# An antibody against HlyU, one mutation at a time

Our starting design was an antibody Fv that sat across a helix of the transcriptional activator HlyU from Alphaproteobacteria, reaching onto a neighboring strand and loop. Nothing here was measured in an experiment: the structures and the effects on binding are all computed predictions.

The target sequence: MAGFFSNLFGGGNKDGRPAPAETVEYNGYHITPEPLADGGQFRIAALIECDVGGERKSHQLIRADVLSDYDAAVEASLSKARQAIDQQGTALFD

The starting design: VH: QVQLVQSGAEVKKPGASVKVSCKASGYTFTSYTIHWVRQAPGQGLEWMGYINPNGGETKYNEKFKGKATMTSDTSASTAYMELSSLRSDDTAVYYCARAELYDYYLDYWGQGTTVTVSS VL: DIVMTQSPSTLSASVGDRVTITCKASQSIVNLLAWYQQKPGKAPKLLISDASRLQSGVPSRFSGSGSGTEFTLTISSLQPDDFATYFCQQDFELPPTFGQGTKLEIK

In silico complex, binder last:
Amino acid sequence: MAGFFSNLFGGGNKDGRPAPAETVEYNGYHITPEPLADGGQFRIAALIECDVGGERKSHQLIRADVLSDYDAAVEASLSKARQAIDQQGTALFD
Amino acid sequence: QVQLVQSGAEVKKPGASVKVSCKASGYTFTSYTIHWVRQAPGQGLEWMGYINPNGGETKYNEKFKGKATMTSDTSASTAYMELSSLRSDDTAVYYCARAELYDYYLDYWGQGTTVTVSS
Amino acid sequence: DIVMTQSPSTLSASVGDRVTITCKASQSIVNLLAWYQQKPGKAPKLLISDASRLQSGVPSRFSGSGSGTEFTLTISSLQPDDFATYFCQQDFELPPTFGQGTKLEIK
């Protein structure tokens, strides 16, 4: 996985693979948007991580919604991840 | 049937407080957030904040911090909003409304509670 | 805060008309927009979420479209029950904000 995504940035490879989405910090959480390819569309998804009690915890947010535009799916994934953090805090990791 | 039933109309003097209740039925109370929305006479809608009954997490519109306090009682499936230090411009209809987790779309609304603040 | 601007403020129409109400966001909200209907003395009712997803029990003559900063609510054949005030609301970030409303009146 990591080698595959590093190749997206390192060469003159223009095969249309999406650039990796940038991890953003929100209220002490780290959000990595991960829209999932789904029949020519992108499913809203993100990885949410946070240090809790000295341990890195993670939660995979996956929604049923899809969007046809990858950049839009990234933005919606970020929006929904922030909403999940706002509503549940560290309970996301239970 | 999802239903949100609010407490009745209130008439208050400036400086008083009021606590509006919102009793939920027909769904799992702790699986949805409860939002409060204000509508002043002849005006549009203004989001005030929410409470997540699962754990009690709250978020307030900055405009209403210090004015509104949102709480819930999961054993009674009831959300509350208390408005403090009432002024005449707090006169409005106050709605509670429900949203799915990770959404701010308000799919079911209470009937509204009219709070009138007059000297 | 994201400002939601509706147009027109008031719209006069007849039963059977096709009507369109527009909502503009001050920044991109992707597709994270809802439409509500409010009749006098009543709470708002959610019609559409995610710009185009019709809520259960809402008549199919209602539809929504748009993305980014511009959105429309369309009623394909206006019925007597549709005369109301309509609000858009963004679901992109806190605080969620509403448009100022569009009053749909009988001509």

We'll number residues sequentially along each chain, without an antibody numbering scheme. At one end of the helix, heavy-chain T33, Y50, N52 and E57 gathered around target Q87, while heavy-chain K59 and light-chain L94 rested against target D86. In the middle, heavy-chain Y102 lay over target L61, A84 and Q88, and heavy-chain Y104 over target Q83. Heavy-chain D103 formed salt bridges with target R63 and K80, and light-chain D91 also paired with that lysine. Toward the other end, light-chain F92 met target S79, and light-chain V30 met target A72 and E75.

## Heavy-chain E57I

The first variant, heavy-chain E57I in CDR-H2, was predicted to bind better than the starting design. The glutamate had leaned on target Q87 without forming a salt bridge, whereas the isoleucine settled against target Q88. Glutamine has a nonpolar stretch below its amide, so a hydrophobic neighbor may have suited this spot better than an unpaired charge. This became the best design so far, and the mutation was carried forward.

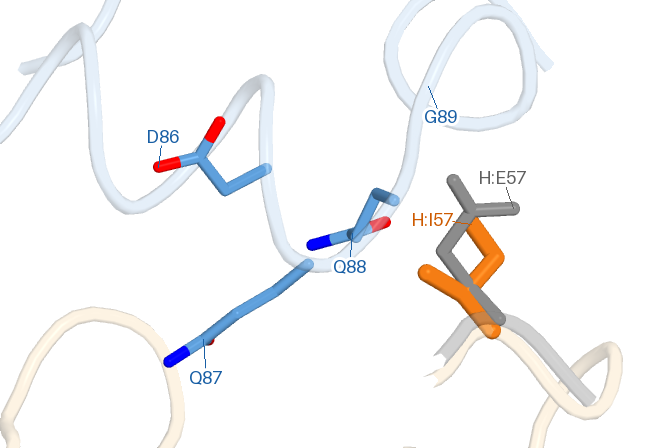
Heavy-chain E57I, with the old side chain in gray, the new one in orange, and target D86, Q87, Q88 and G89 in blue. Throughout, dashed lines are the polar contacts of just the one model drawn; some don't hold up in repeat predictions, and the text doesn't count them.

## Light-chain R53T

Light-chain R53T, in CDR-L2, came out about level with the best design so far in the prediction. Neither arginine nor threonine kept a consistent contact with the target, which probably explains the indifference. Elsewhere, light-chain L94 picked up the contact with target D86 also seen at the start. The arginine stayed.

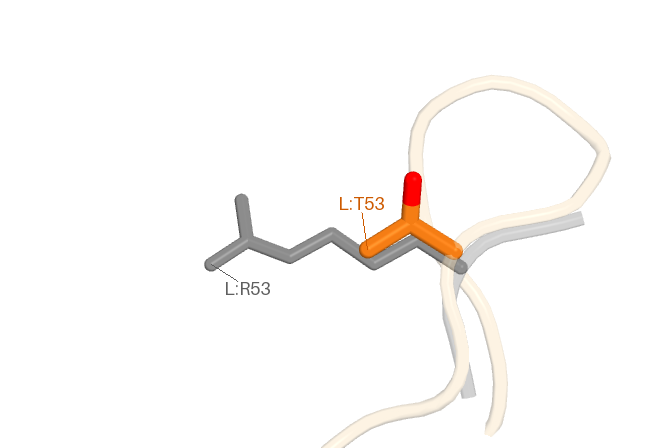
Light-chain R53T, with no target residue near enough to be drawn.

## Light-chain V30L

With light-chain V30L, in CDR-L1, the design was predicted to bind far worse. Valine had fitted against target A72 and E75; leucine touched target E75 and A76 instead, and heavy-chain Y102 lost its packing against target Q88. Leucine is longer and branches farther from the backbone, so it may have nudged the antibody's seat on the helix, though these modest shifts hardly explain so large a loss. Valine was retained.

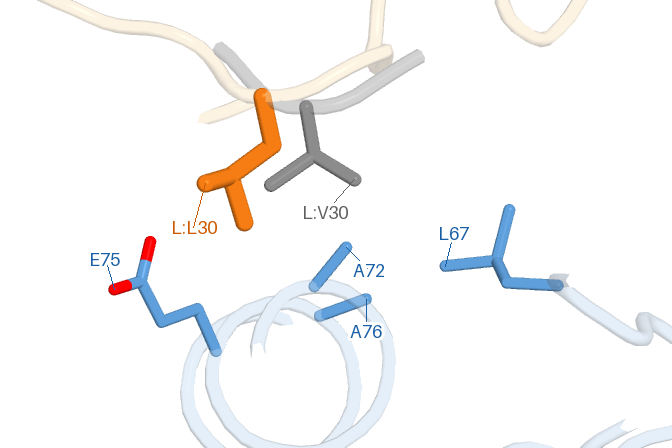
Light-chain V30L beside target L67, A72, E75 and A76.

## Heavy-chain I57Y

Heavy-chain I57Y came out far behind the best design so far in the prediction. Isoleucine had nestled against target Q88, but with tyrosine the antibody could not be placed reliably, so we have no new contacts to read. One possibility is that the long, rigid ring was too bulky for the end of the helix. The mutation was dropped.

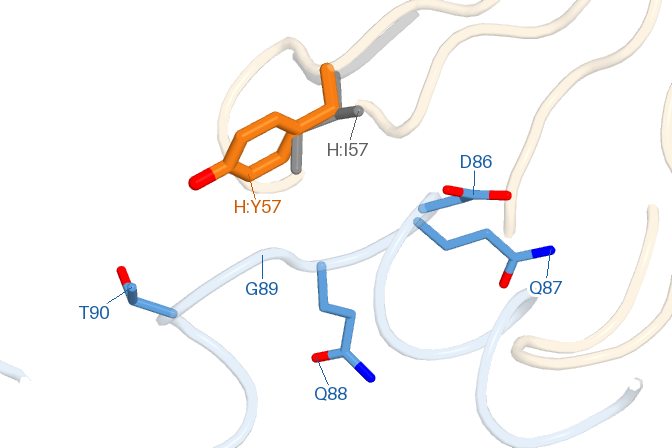
Heavy-chain I57Y with the target stretch from D86 to T90.

## Light-chain D91K

A charge reversal in CDR-L3, light-chain D91K, was predicted to bind much worse. The aspartate had made a salt bridge with target K80 and a backbone hydrogen bond to target Q83. The variant gave no trustworthy binding arrangement. Lysine would have faced another lysine, so a reasonable inference is that attraction gave way to repulsion. Aspartate remained.

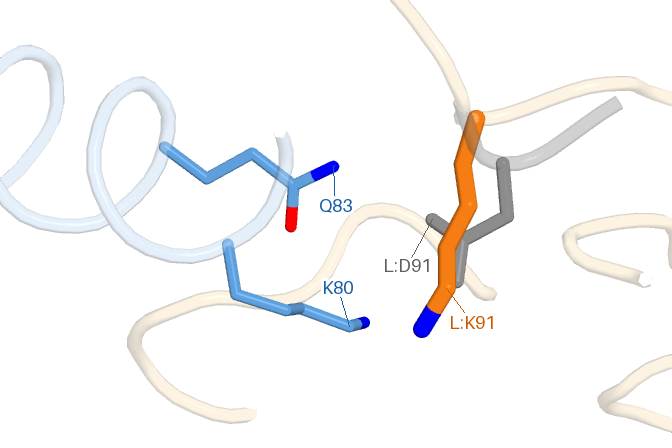
Light-chain D91K near target K80 and Q83.

## Heavy-chain Y50H

Predicted binding was essentially unchanged by heavy-chain Y50H, in CDR-H2. Tyrosine had lain against target Q87 and hydrogen-bonded to the backbone of target D86; histidine kept only the packing. Meanwhile, heavy-chain L101 replaced heavy-chain Y102 in packing against target Q88, and light-chain L94 gained contact with target D86. A smaller ring appeared to be enough, perhaps helped by those adjustments, but it offered no advantage and was not kept.

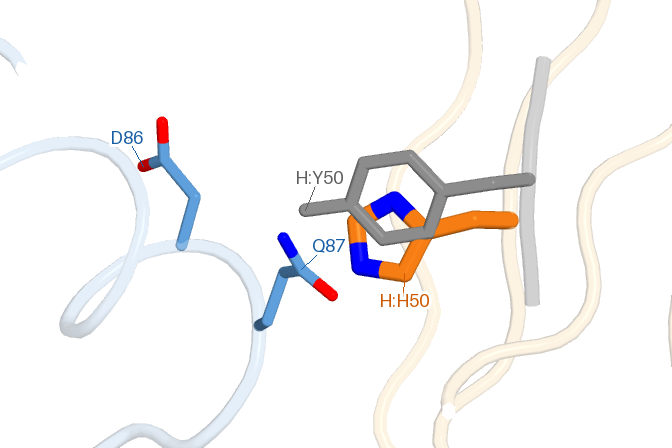
Heavy-chain Y50H alongside target D86 and Q87.

## Heavy-chain Y104W

In CDR-H3, heavy-chain Y104W was predicted to bind worse than the best design so far. Tryptophan covered target Q83, as tyrosine had, and added a backbone hydrogen bond to it. Light-chain D50 gained a salt bridge with target R63, and heavy-chain Y102 gained a hydrogen bond to target H59 while losing its packing against target Q88. These mostly attractive contacts don't explain the result, although the larger ring may have been awkward to accommodate. The variant was set aside.

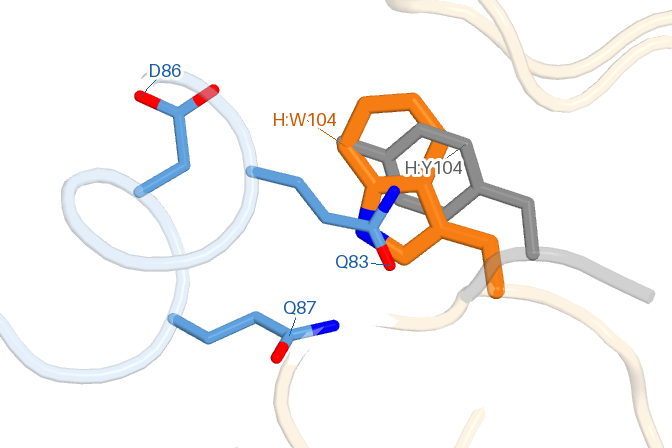
Heavy-chain Y104W with target Q83, D86 and Q87.

## Light-chain D91W

The prediction put light-chain D91W far behind. Where aspartate had engaged target K80 and Q83, tryptophan left the complex without a dependable model. Tryptophan is uncharged, so repulsion cannot account for both mutations tried here. Both removed the negative partner of target K80 and added bulk, suggesting that this site called for a small acidic residue. Aspartate stayed in place.

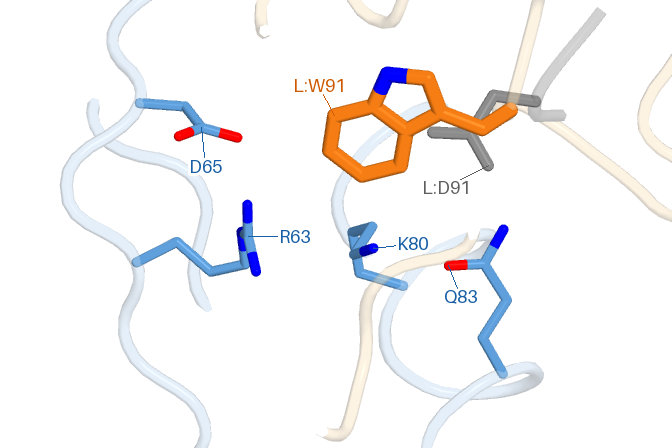
Light-chain D91W among target R63, D65, K80 and Q83.

## Heavy-chain T33L

Heavy-chain T33L, in CDR-H1, came out ahead in the prediction. Notice that the partner did not change: threonine and leucine both pressed against target Q87. The contacts alone therefore don't tell us why, but the longer, nonpolar leucine may have covered that glutamine more snugly. The best design so far now carried heavy-chain T33L and E57I.

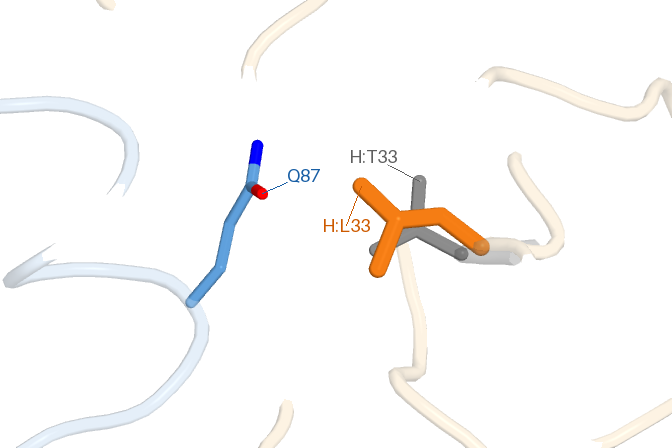
Heavy-chain T33L next to target Q87.

## Heavy-chain Y102D

Heavy-chain Y102D, in CDR-H3, was predicted to bind about as well as this updated design. Tyrosine had spread over target L61, A84 and Q88 and hydrogen-bonded to the last of these. Aspartate kept the contact with target A84 and formed a salt bridge with target R63, while the backbone hydrogen bonds to target K80 and Q87 survived. Either the charge pair compensated for the ring, or the backbone mattered most. The mutation was not adopted.

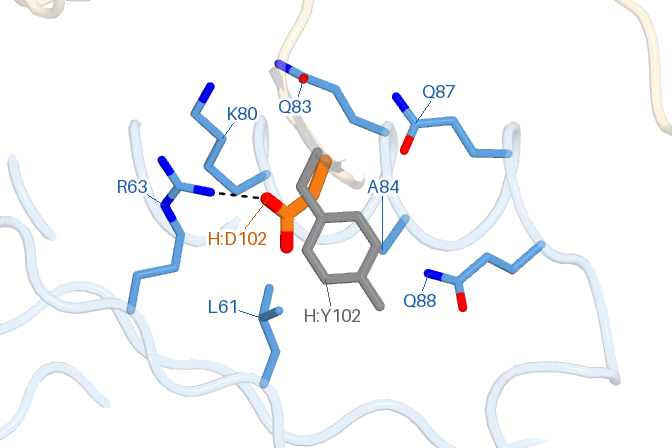
Heavy-chain Y102D with target L61, R63, K80, A84, Q87 and Q88.

## Heavy-chain Y50K

The heavy-chain Y50K variant was predicted to bind far worse. Tyrosine had rested on target Q87, but lysine paired with target D65, and the antibody sat differently on the target. That salt bridge thus belonged to another arrangement and was no addition to the existing interface. Since histidine had been tolerated, a flat ring against target Q87 seemed to matter. Tyrosine was retained.

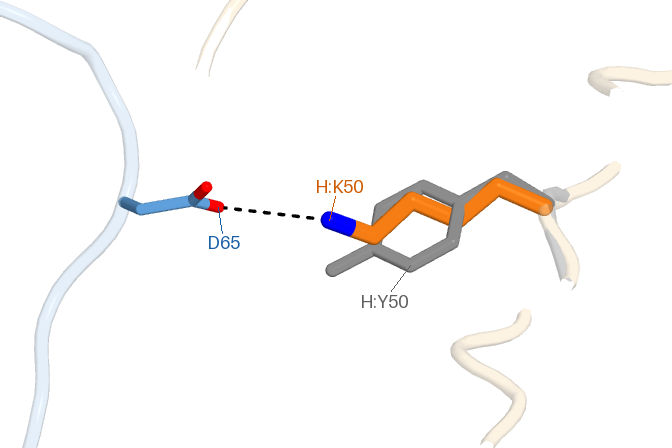
Heavy-chain Y50K and target D65, with the old binder overlaid on the new pose.

## Heavy-chain I57S

Heavy-chain I57S fell far behind the best design so far in the prediction. Isoleucine by now touched both target Q87 and Q88, whereas serine only grazed the former, and heavy-chain D103 lost its backbone hydrogen bond to target Q83. Taken with glutamate and tyrosine, this suggested a preference for a medium-sized hydrophobic side chain, serine being too short and polar. Isoleucine stayed.

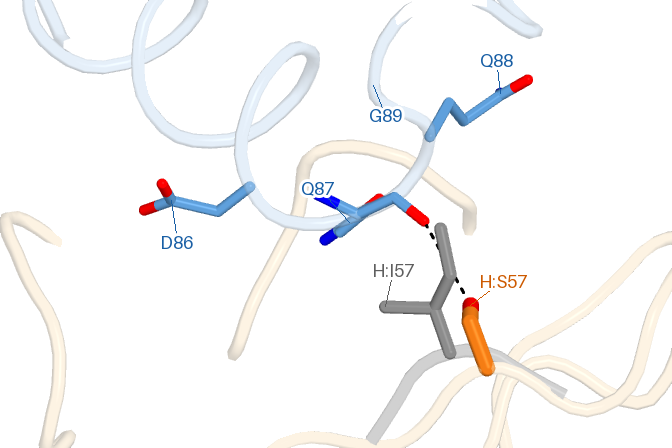
Heavy-chain I57S beside target D86, Q87, Q88 and G89.

## Heavy-chain L33R

With heavy-chain L33R, predicted binding was worse. Leucine's packing against target Q87 gave way to a salt bridge between the arginine and target D65, in an altered binding orientation. As at heavy-chain position 50, a long, positive side chain apparently fitted poorly around the glutamine and found an acidic partner elsewhere. Leucine was kept.

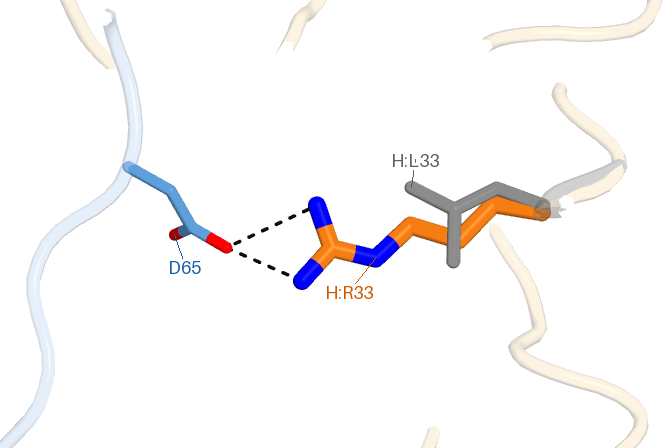
Heavy-chain L33R and target D65, with the old binder superimposed on the new pose.

## Heavy-chain Y102G

Heavy-chain Y102G removed the side chain altogether and came out roughly even in the prediction. The tyrosine's contacts with target L61, A84 and Q88 vanished, but the backbone hydrogen bonds to target K80 and Q87 remained, and heavy-chain L101 came up against target Q88. Tyrosine, aspartate and glycine all shared those bonds, which suggested that this position worked mainly through its backbone. The best design so far kept its tyrosine.

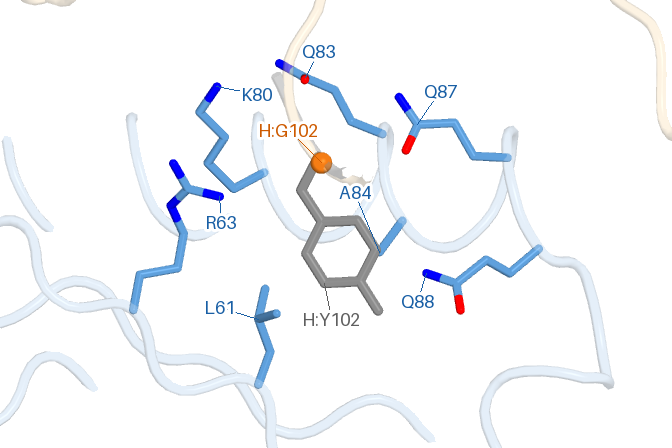
Heavy-chain Y102G amid target L61, R63, K80, A84, Q87 and Q88.

## Heavy-chain Y104N

Heavy-chain Y104N was predicted to bind better. Tyrosine had simply leaned on target Q83, whereas asparagine hydrogen-bonded to target Q83 and Q87. An amide can both donate and accept hydrogen bonds, which plausibly suited these glutamines better than the bulk of tyrosine or tryptophan.

The neighbors adjusted too. The backbone hydrogen bond of heavy-chain D103 moved from target Q83 to Q87, heavy-chain Y50 bonded to the backbone of target Q87, and light-chain D91 added a hydrogen bond to target Q83. Heavy-chain Y102 gave up its hydrogen bond to target Q88, and light-chain L32 its packing against target K80. The mutation joined heavy-chain T33L and E57I in the best design so far.

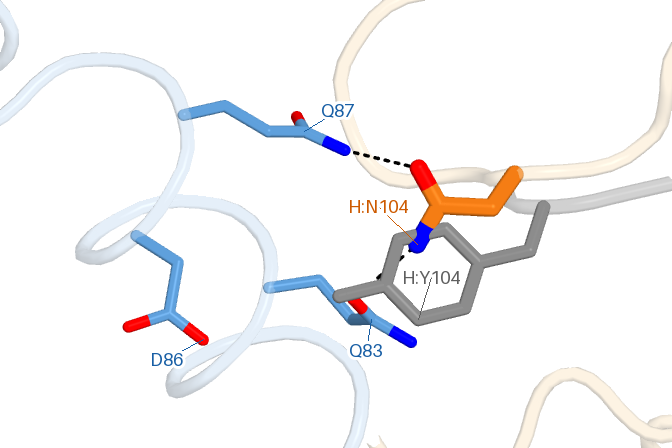
Heavy-chain Y104N with target Q83, D86 and Q87.

## Light-chain S28R

Light-chain S28R, in CDR-L1, left predicted binding about where it was. Serine had made no lasting contact, while arginine reached target E75 to form a salt bridge. At the rim of an interface, such a pair competes with water and restrains a flexible side chain, which may have cancelled the benefit. Serine remained.

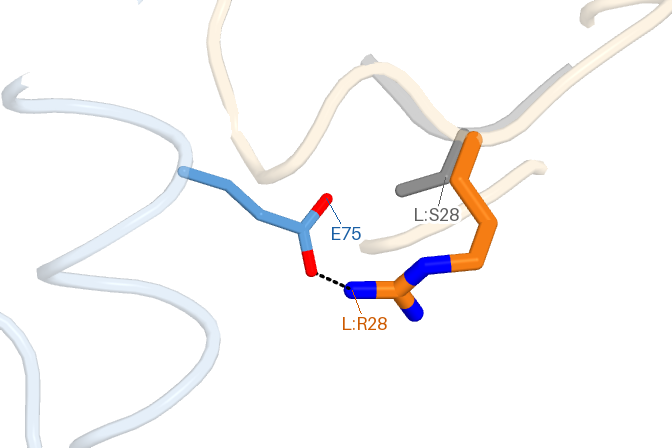
Light-chain S28R near target E75.

## Heavy-chain T33L, E57I and Y104N together

The best design overall carried these three heavy-chain mutations and an unchanged light chain. It was predicted to bind far better than the starting design, and its interface was modelled with confidence.

The final design: VH: QVQLVQSGAEVKKPGASVKVSCKASGYTFTSYLIHWVRQAPGQGLEWMGYINPNGGITKYNEKFKGKATMTSDTSASTAYMELSSLRSDDTAVYYCARAELYDNYLDYWGQGTTVTVSS VL: DIVMTQSPSTLSASVGDRVTITCKASQSIVNLLAWYQQKPGKAPKLLISDASRLQSGVPSRFSGSGSGTEFTLTISSLQPDDFATYFCQQDFELPPTFGQGTKLEIK

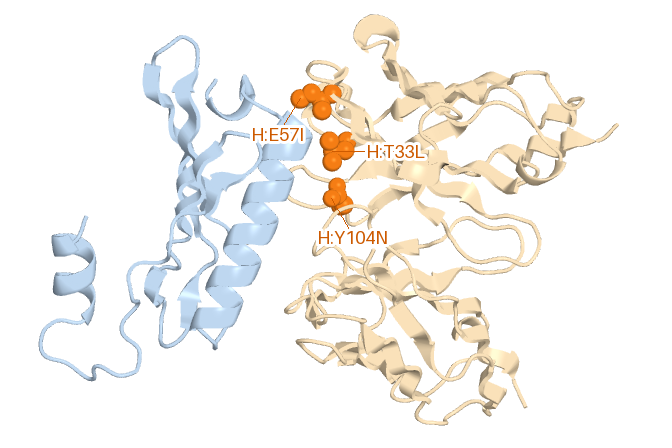
The whole final complex, with the target in pale blue, the binder in pale orange, and the side chains of heavy-chain L33, I57 and N104 as orange spheres.

So what did this target want from a binder? The predictions favored a close fit around target Q83, Q87 and Q88: medium-sized hydrophobic side chains at heavy-chain 33 and 57, a ring at heavy-chain 50, and a small amide at heavy-chain 104. They also favored aspartate at light-chain 91, facing target K80, and the compact valine at light-chain 30. Heavy-chain D103 still paired with target R63 and K80 in the final model, though it was never varied, and heavy-chain 102 tolerated very different side chains while keeping its backbone bonds.

The predictions argued against positive charges at heavy-chain 33 and 50, a tiny or bulky residue at heavy-chain 57, extra size at heavy-chain 104 or light-chain 30, and trading the acid at light-chain 91 for a basic or bulky residue. New salt bridges were not enough to improve predicted binding; the gains came with side chains that matched the target's glutamines in size and polarity.